# Mutational Analysis of a Nanobody Against a Zeta Toxin Domain-Containing Protein

The surface covered by this nanobody is a helical face of a zeta toxin domain-containing protein from a Latescibacteria bacterium. Acidic side chains are plentiful there, interspersed with polar, basic and nonpolar residues. All structures and effects on binding described here are computed rather than measured.

Target sequence: MNRLILTVGLPLSGKTTWALEQGWPIVNPDSIRLALHGMPYKQVAEPFVWAIAKCMVRALFLAGHGVVILDATNVTKKRRDDWESDHWQREARVFRATKEECLQRAAAIGRDDLFSMIERMAEAWDFDGADDFPDGSAG

Starting nanobody: QVQLVESGGGLVQAGGSLRLSCAASGFTVSDKNMYWYRQAPGKEREWVAAIFSKGNITEYADSVKGRFTISRDNAKNTVYLQMNSLKPEDTAVYYCYVYVGGEYWGQGTQVTVSA

Here is the predicted structure of the unmutated complex.
Amino acid sequence: MNRLILTVGLPLSGKTTWALEQGWPIVNPDSIRLALHGMPYKQVAEPFVWAIAKCMVRALFLAGHGVVILDATNVTKKRRDDWESDHWQREARVFRATKEECLQRAAAIGRDDLFSMIERMAEAWDFDGADDFPDGSAG
Amino acid sequence: QVQLVESGGGLVQAGGSLRLSCAASGFTVSDKNMYWYRQAPGKEREWVAAIFSKGNITEYADSVKGRFTISRDNAKNTVYLQMNSLKPEDTAVYYCYVYVGGEYWGQGTQVTVSA
Repeated sequence: MNRLILTVGLPLSGKTTWALEQGWPIVNPDSIRLALHGMPYKQVAEPFVWAIAKCMVRALFLAGHGVVILDATNVTKKRRDDWESDHWQREARVFRATKEECLQRAAAIGRDDLFSMIERMAEAWDFDGADDFPDGSAG
Repeated sequence: QVQLVESGGGLVQAGGSLRLSCAASGFTVSDKNMYWYRQAPGKEREWVAAIFSKGNITEYADSVKGRFTISRDNAKNTVYLQMNSLKPEDTAVYYCYVYVGGEYWGQGTQVTVSA
């Protein structure tokens, strides 16, 4: 069975560090944004970023990979539900650093540009492992 | 409904001090992280200081560490920025900011530091 692992976590919660340690292919929307238009975020391009991400995930499974990591914040159920598919089983890897921990990390590395994003995503956070992944496939 | 009103700006000589106030309404200051930003003419808005709701933890931009102090008075629902040892480089419009179901900015207060 093809396995798609969704990271779930705020910016600077440790998602990307963990993903890089696993050795499985990583699909990361930030890398797609960089390749597509060179900016951290561009509203009009977001539908294209996510379409490309889905194409990349499908292509990696078709190429014979059994596990793919979607390295994104994935903090809303709507975003996680968009990744339901008959072509893979979704799993969640949850990073539970608090909003304040992530804000302190942002300050420490000079990334105050992330403050509003961390605030917004923490407010939007709706992850509930029992409701989202009732078969226990959330970690 | 959410409103932030800054005051306390003015003209001061280098080495002087000012205390800025940010009076908040529509939410409780102690429940939210509160931030000060500033914008000098022709420059992008930059972060100055933050006070977090949990633990009253404070953080500062490197350019103001040791000179500026953020604090709050919960009874007055107000956040302060005490600015000491002011330099001409601190000349800017200072803004208070909060995220409460969206981004909210005050109107700003002008600080001018003369040589």

Residues are numbered sequentially along each chain, without an antibody numbering scheme, and mutations always refer to the binder.

In the starting model, the binder's CDR1 residues Asn33 and Tyr35 hydrogen-bond to target Glu119, with Tyr35 also lying against Phe115. Framework Trp47 rests on target Ala107, Asp112 and Phe115, while CDR2 covers target Glu100, Leu103, Gln104 and Ala107. In CDR3, Tyr99 lies across target Glu119, Arg120 and Glu123, and the Gly101 backbone hydrogen-bonds to Glu123. This design is the initial running best.

## 1. Y99H+G101K

With Y99H+G101K, predicted binding stays about level. Histidine at binder position 99 keeps the tyrosine's packing against target Glu119 and Arg120 and forms a hydrogen bond to Glu123. Lys101, despite its complementary charge, only grazes Glu123, and the backbone bond made by glycine is lost. One flat, polar ring seems able to replace another, although a gain and a loss may be cancelling. The starting design is retained.

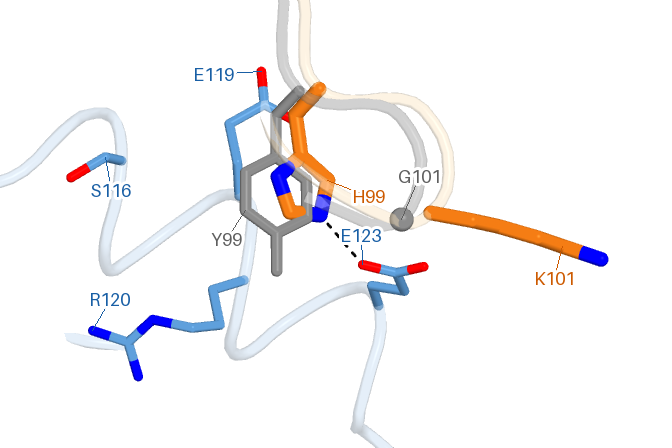
Y99H+G101K beside target Ser116, Glu119, Arg120 and Glu123, with old side chains in gray, new ones in orange and target residues in blue. Each close-up shows one of several predicted models, with close polar atoms joined by dashes; the description keeps to bonds found in a majority of the models.

## 2. Y97V+E103M

Predicted affinity for the Y97V+E103M variant falls sharply. Both original CDR3 residues lightly touch target Ser116. The binder's Met103 now packs against that serine, but Val97 makes no persistent contact, and the bond from the Gly101 backbone to target Glu123 disappears. Removing the large ring at 97 may unsettle the loop, though the two mutations cannot be separated. Neither is kept.

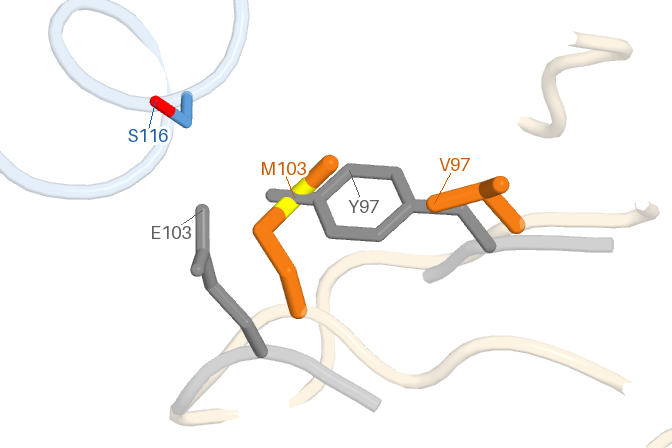
Y97V+E103M shown with target Ser116.

## 3. Y99R+V100H

For Y99R+V100H, the computed change in binding is a large decrease. The binder's Arg99 still packs against target Glu119 and Arg120 and forms a salt bridge with Glu123, but it brings its positive charge close to Arg120. His100 loses the valine's faint contact with Glu123, and the Gly101 backbone bond is again absent. Repulsion and a disturbed loop plausibly outweigh the salt bridge, and the running best is unchanged.

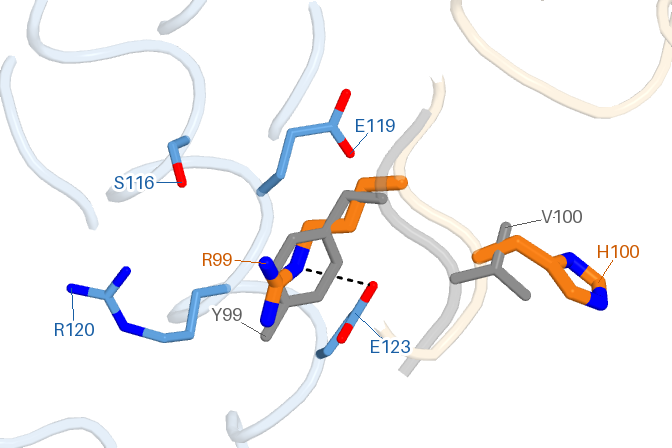
Y99R+V100H near target Ser116, Glu119, Arg120 and Glu123.

## 4. Y35D+Y99K

Introducing Y35D+Y99K yields a much weaker predicted binder. No reliable pose emerges, so the new contacts are unknown. Both tyrosines previously packed against target Glu119. In that arrangement, Asp35 would face a like charge and offer little to target Phe115, while Lys99 would lie near Arg120. The pair is discarded.

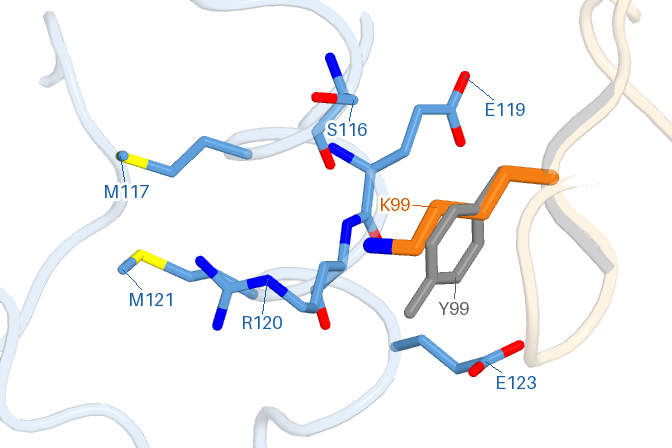
Y99K, with the variant laid onto the earlier design's pose, near target Ser116, Met117, Glu119, Arg120, Met121 and Glu123.

## 5. K32H+F52L

Where K32H+F52L is made, modelled affinity climbs. Neither lysine nor histidine at CDR1 position 32 makes a lasting contact with the target. In CDR2, Leu52 keeps the phenylalanine's packing against target Glu100 and Gln104 but no longer reaches Leu103. These contacts do not explain the gain, which cannot be assigned to either mutation. This variant becomes the running best.

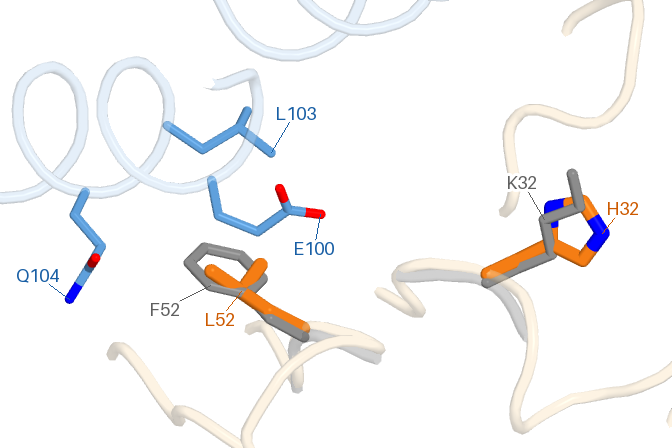
K32H+F52L shown with target Glu100, Leu103 and Gln104.

## 6. E59Q+G101N

Given E59Q+G101N, predicted binding drops. In CDR2, Gln59 packs against target Gln104, whereas the glutamate rested on Ala107. Asn101 preserves the backbone hydrogen bond to target Glu123. Removing the charge at 59 may achieve little while the side chain remains polar, or asparagine may strain a loop that suits glycine. The K32H+F52L design stays in place.

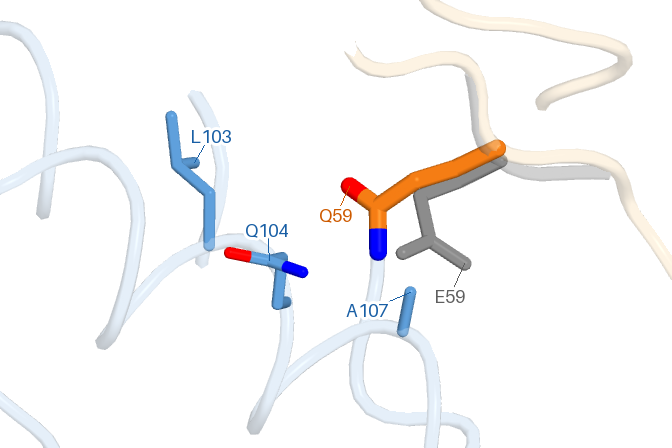
E59Q beside target Leu103, Gln104 and Ala107.

## 7. Y97F+Y99M

Predicted affinity for the Y97F+Y99M variant goes down steeply, and the complex cannot be modelled with confidence. Phe97 lacks only the hydroxyl of a tyrosine that scarcely touched target Ser116. Met99 is the larger change, putting a flexible, nonpolar chain where a ring spanned target Glu119, Arg120 and Glu123. It is therefore the likelier cause, although this pairing cannot establish that. Neither mutation is adopted.

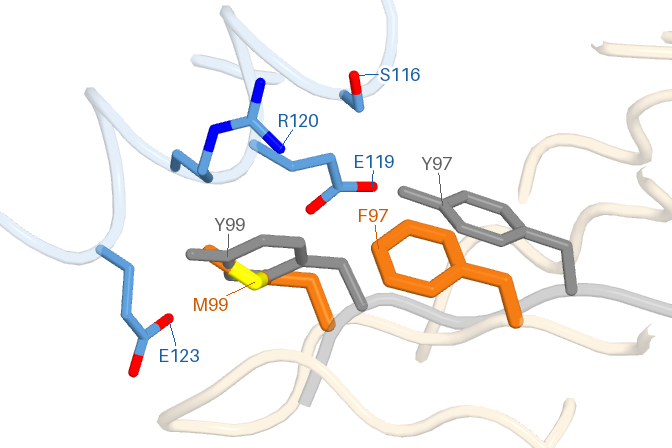
Y97F+Y99M near target Ser116, Glu119, Arg120 and Glu123.

## 8. S53W+Y99L

The calculated effect of S53W+Y99L is a large loss of binding, again without a dependable pose. Ser53 in CDR2 only brushed target Glu100, and tryptophan may be too bulky there. Leucine at binder position 99 has neither a flat face nor a polar group to offer the charged side chains that tyrosine covered. Either could be responsible, and both are dropped.

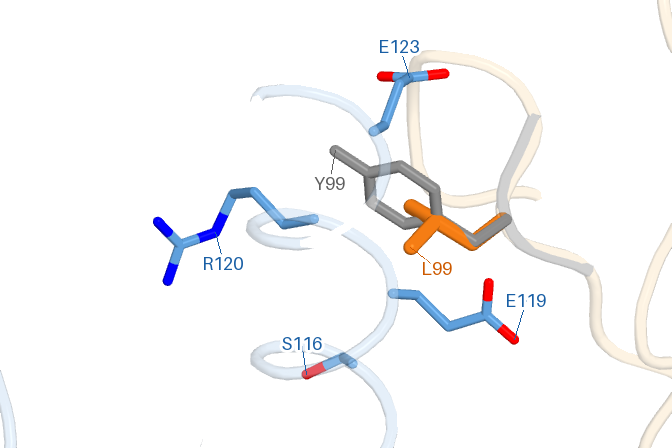
Y99L, with the variant superimposed on the earlier design's pose, near target Ser116, Glu119, Arg120 and Glu123.

## 9. L52F+E59M

With L52F+E59M swapped in, the nanobody is predicted to bind more strongly. The restored Phe52 regains target Leu103 alongside Glu100 and Gln104. Where Glu59 packed only against Ala107, Met59 reaches target Leu103, Gln104, Ala107 and Phe115. A long, pliable, nonpolar side chain appears well suited to this largely hydrophobic patch, although Phe52 may share the credit.

Elsewhere, the binder's Glu103 gains a hydrogen bond to target Ser116, and its Ile57 loses contact with Gln104. This variant, which differs from the start by K32H+E59M, becomes the running best.

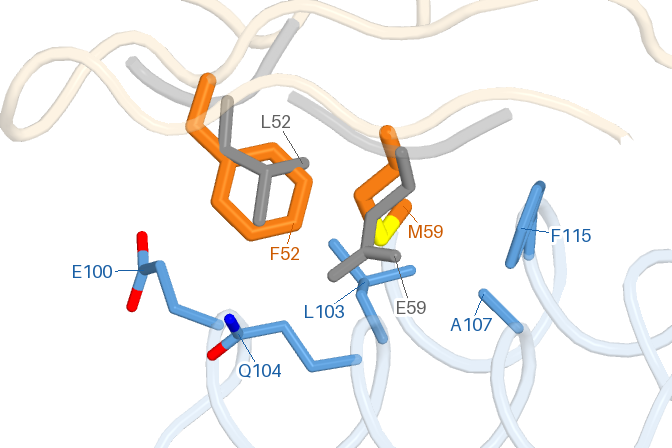
L52F+E59M beside target Glu100, Leu103, Gln104, Ala107 and Phe115.

## 10. N56G+V100D

When N56G+V100D is made, computed affinity is essentially preserved. CDR2 position 56 has no steady contact with the target before or after. In CDR3, Asp100 replaces a marginal valine contact with a negative charge near target Glu123. Any repulsion seems small, perhaps because water screens it, or is offset by the other mutation. The running best does not change.

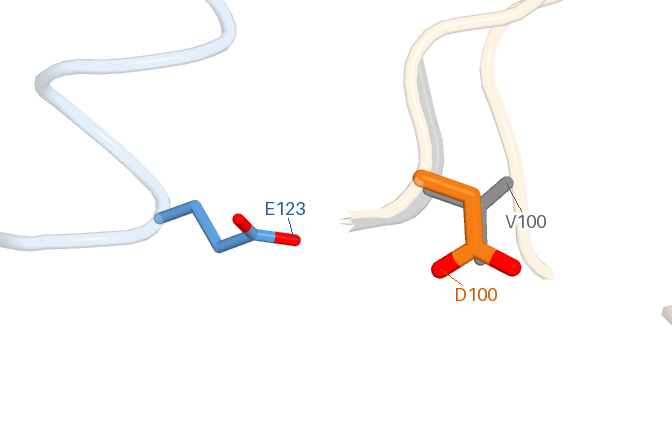
V100D next to target Glu123.

## 11. M59E+G102E

Predicted binding declines with M59E+G102E. The binder's Glu59 hydrogen-bonds to target Gln104 and touches Ala107, and Ile57 returns to Gln104, but the methionine's packing against Leu103 and Phe115 is gone. CDR3 position 102 makes no persistent contact as either residue. Because Phe52 is present throughout, the result supports a contribution from Met59 itself, although Glu102 could carry an indirect cost. Met59 and Gly102 are retained.

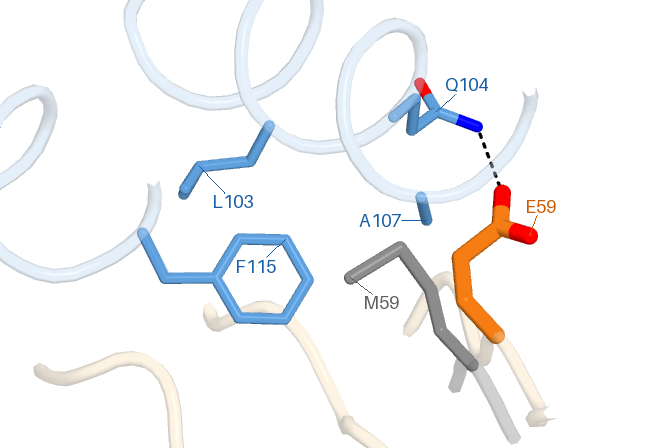
M59E beside target Leu103, Gln104, Ala107 and Phe115.

## 12. Y35L+G101A

The Y35L+G101A variant shows a steep fall in predicted affinity, and it adopts a different pose. Leu35 lies against target Ala108, having given up the tyrosine's packing on Phe115 and Glu119 and its hydrogen bond to Glu119. Ala101 has no steady contact in place of the glycine's bond to target Glu123. These losses suggest that the original contacts help to orient the nanobody. The variant is set aside.

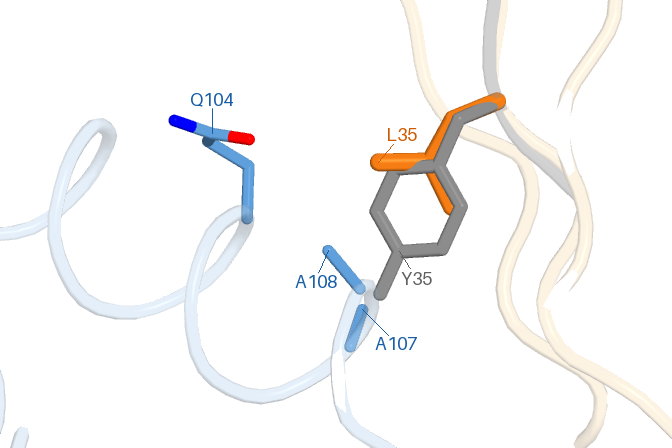
Y35L, with the old binder laid onto the new pose, near target Gln104, Ala107 and Ala108.

## 13. Y35V+G101N

For Y35V+G101N, the modelled change in binding is a marked decrease, with no trustworthy pose. Valine is much shorter than tyrosine and has no hydroxyl for target Glu119. Asn101 kept its backbone bond to target Glu123 in variant 6, where the decline was milder, so the loss of Tyr35 is the more probable cause. The running best stands.

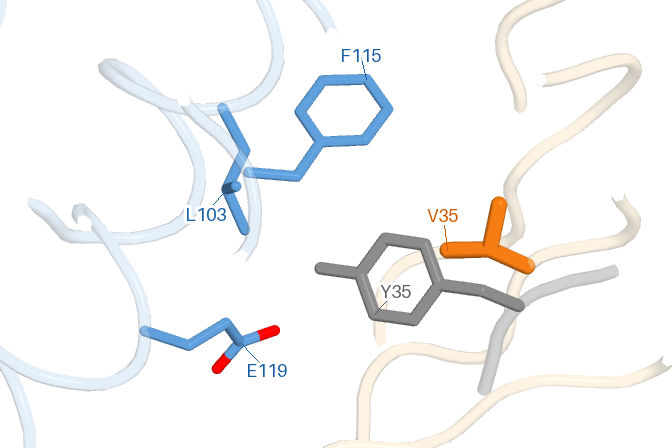
Y35V near target Leu103, Phe115 and Glu119.

## 14. Y35V+Y99Q

Substituting Y35V+Y99Q leaves a far weaker predicted binder, whose placement is again uncertain. Both rings that lay against target Glu119 are removed. Glutamine at binder position 99 can form hydrogen bonds but lacks an aromatic face. Since Val35 also featured in the preceding loss, this variant says little about glutamine alone. Both tyrosines are kept.

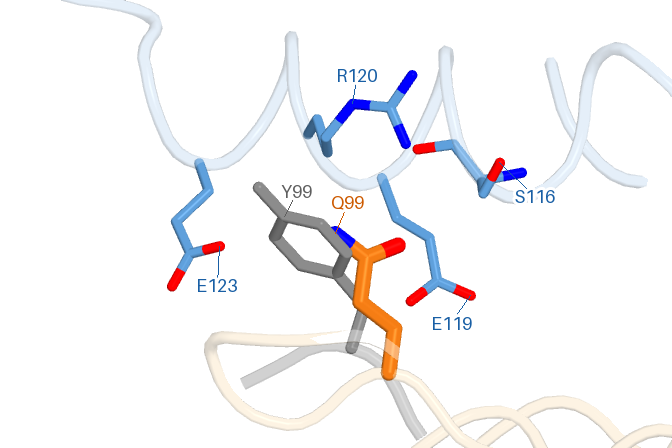
Y99Q near target Ser116, Glu119, Arg120 and Glu123.

## 15. K54Y+M59V

Where K54Y+M59V is made, expected affinity falls substantially. In CDR2, Tyr54 packs against target Glu100 as lysine did, but without a complementary charge. Val59 loses all of the methionine's contacts, and Ile57 returns to target Gln104. Hydrophobicity at 59 seems insufficient without reach, though the missing lysine may also matter. Neither mutation is carried forward.

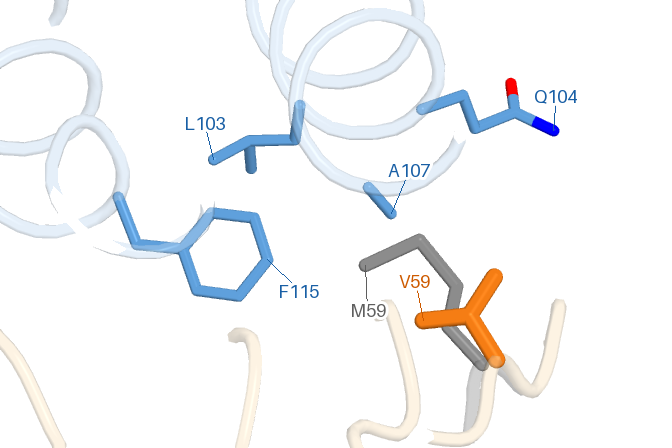
M59V beside target Leu103, Gln104, Ala107 and Phe115.

## 16. Y35H+Y97F

Given Y35H+Y97F, predicted binding drops sharply. The binder's His35 still packs against target Phe115 but loses both the packing and the hydrogen bond to Glu119. Phe97 grazes target Ser116 much as tyrosine did. The shorter ring at 35 probably cannot span Phe115 and Glu119, although Phe97 also appeared in an earlier large loss and cannot be cleared. The running best is retained.

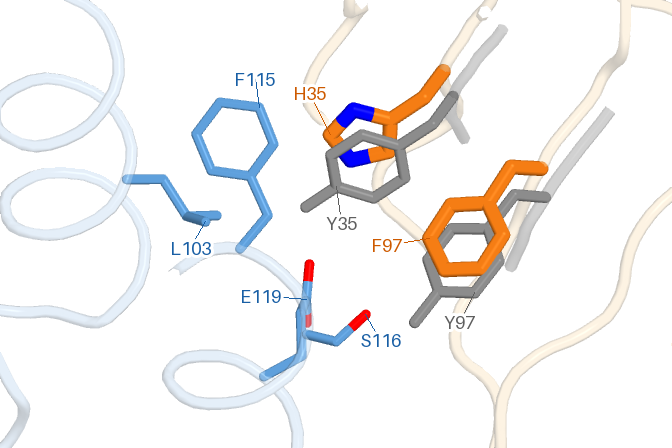
Y35H+Y97F near target Leu103, Phe115, Ser116 and Glu119.

## The Resulting Design and the Preferences of the Target

The best design overall is variant 9, which carries K32H+E59M relative to the start. Its interface is modelled with confidence, and it is predicted to bind far better than the starting nanobody.

Final sequence: QVQLVESGGGLVQAGGSLRLSCAASGFTVSDHNMYWYRQAPGKEREWVAAIFSKGNITMYADSVKGRFTISRDNAKNTVYLQMNSLKPEDTAVYYCYVYVGGEYWGQGTQVTVSA

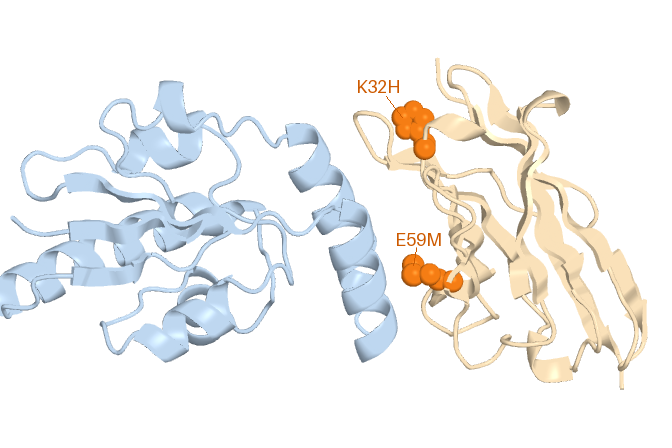
The final complex, with the target in pale blue, the binder in pale orange and side chains that differ from the start as orange spheres.

Because mutations were made in pairs, preferences at single positions remain inferences. The predictions favor tyrosine at binder position 35, where its ring covers target Phe115 and its hydroxyl can reach Glu119. At binder position 99 they favor a flat ring with a polar group, tyrosine or possibly histidine, across target Glu119, Arg120 and Glu123. At position 59 they favor a long, nonpolar side chain, with methionine contacting target Leu103, Gln104, Ala107 and Phe115.

The binder's Asn33, Trp47, Phe52, Lys54, Gly101 and Glu103 complete the interface, although Asn33 and Trp47 were never varied and leucine appears tolerable at 52. His32 is retained without an evident role in contacting the target.

The predictions argue against shortening Tyr35, placing non-aromatic residues at 99, or using short or polar side chains at 59, and they counsel caution in replacing Tyr97. Despite its acidity, this surface appears to reward well-fitted rings and hydrophobic reach more than added positive charge.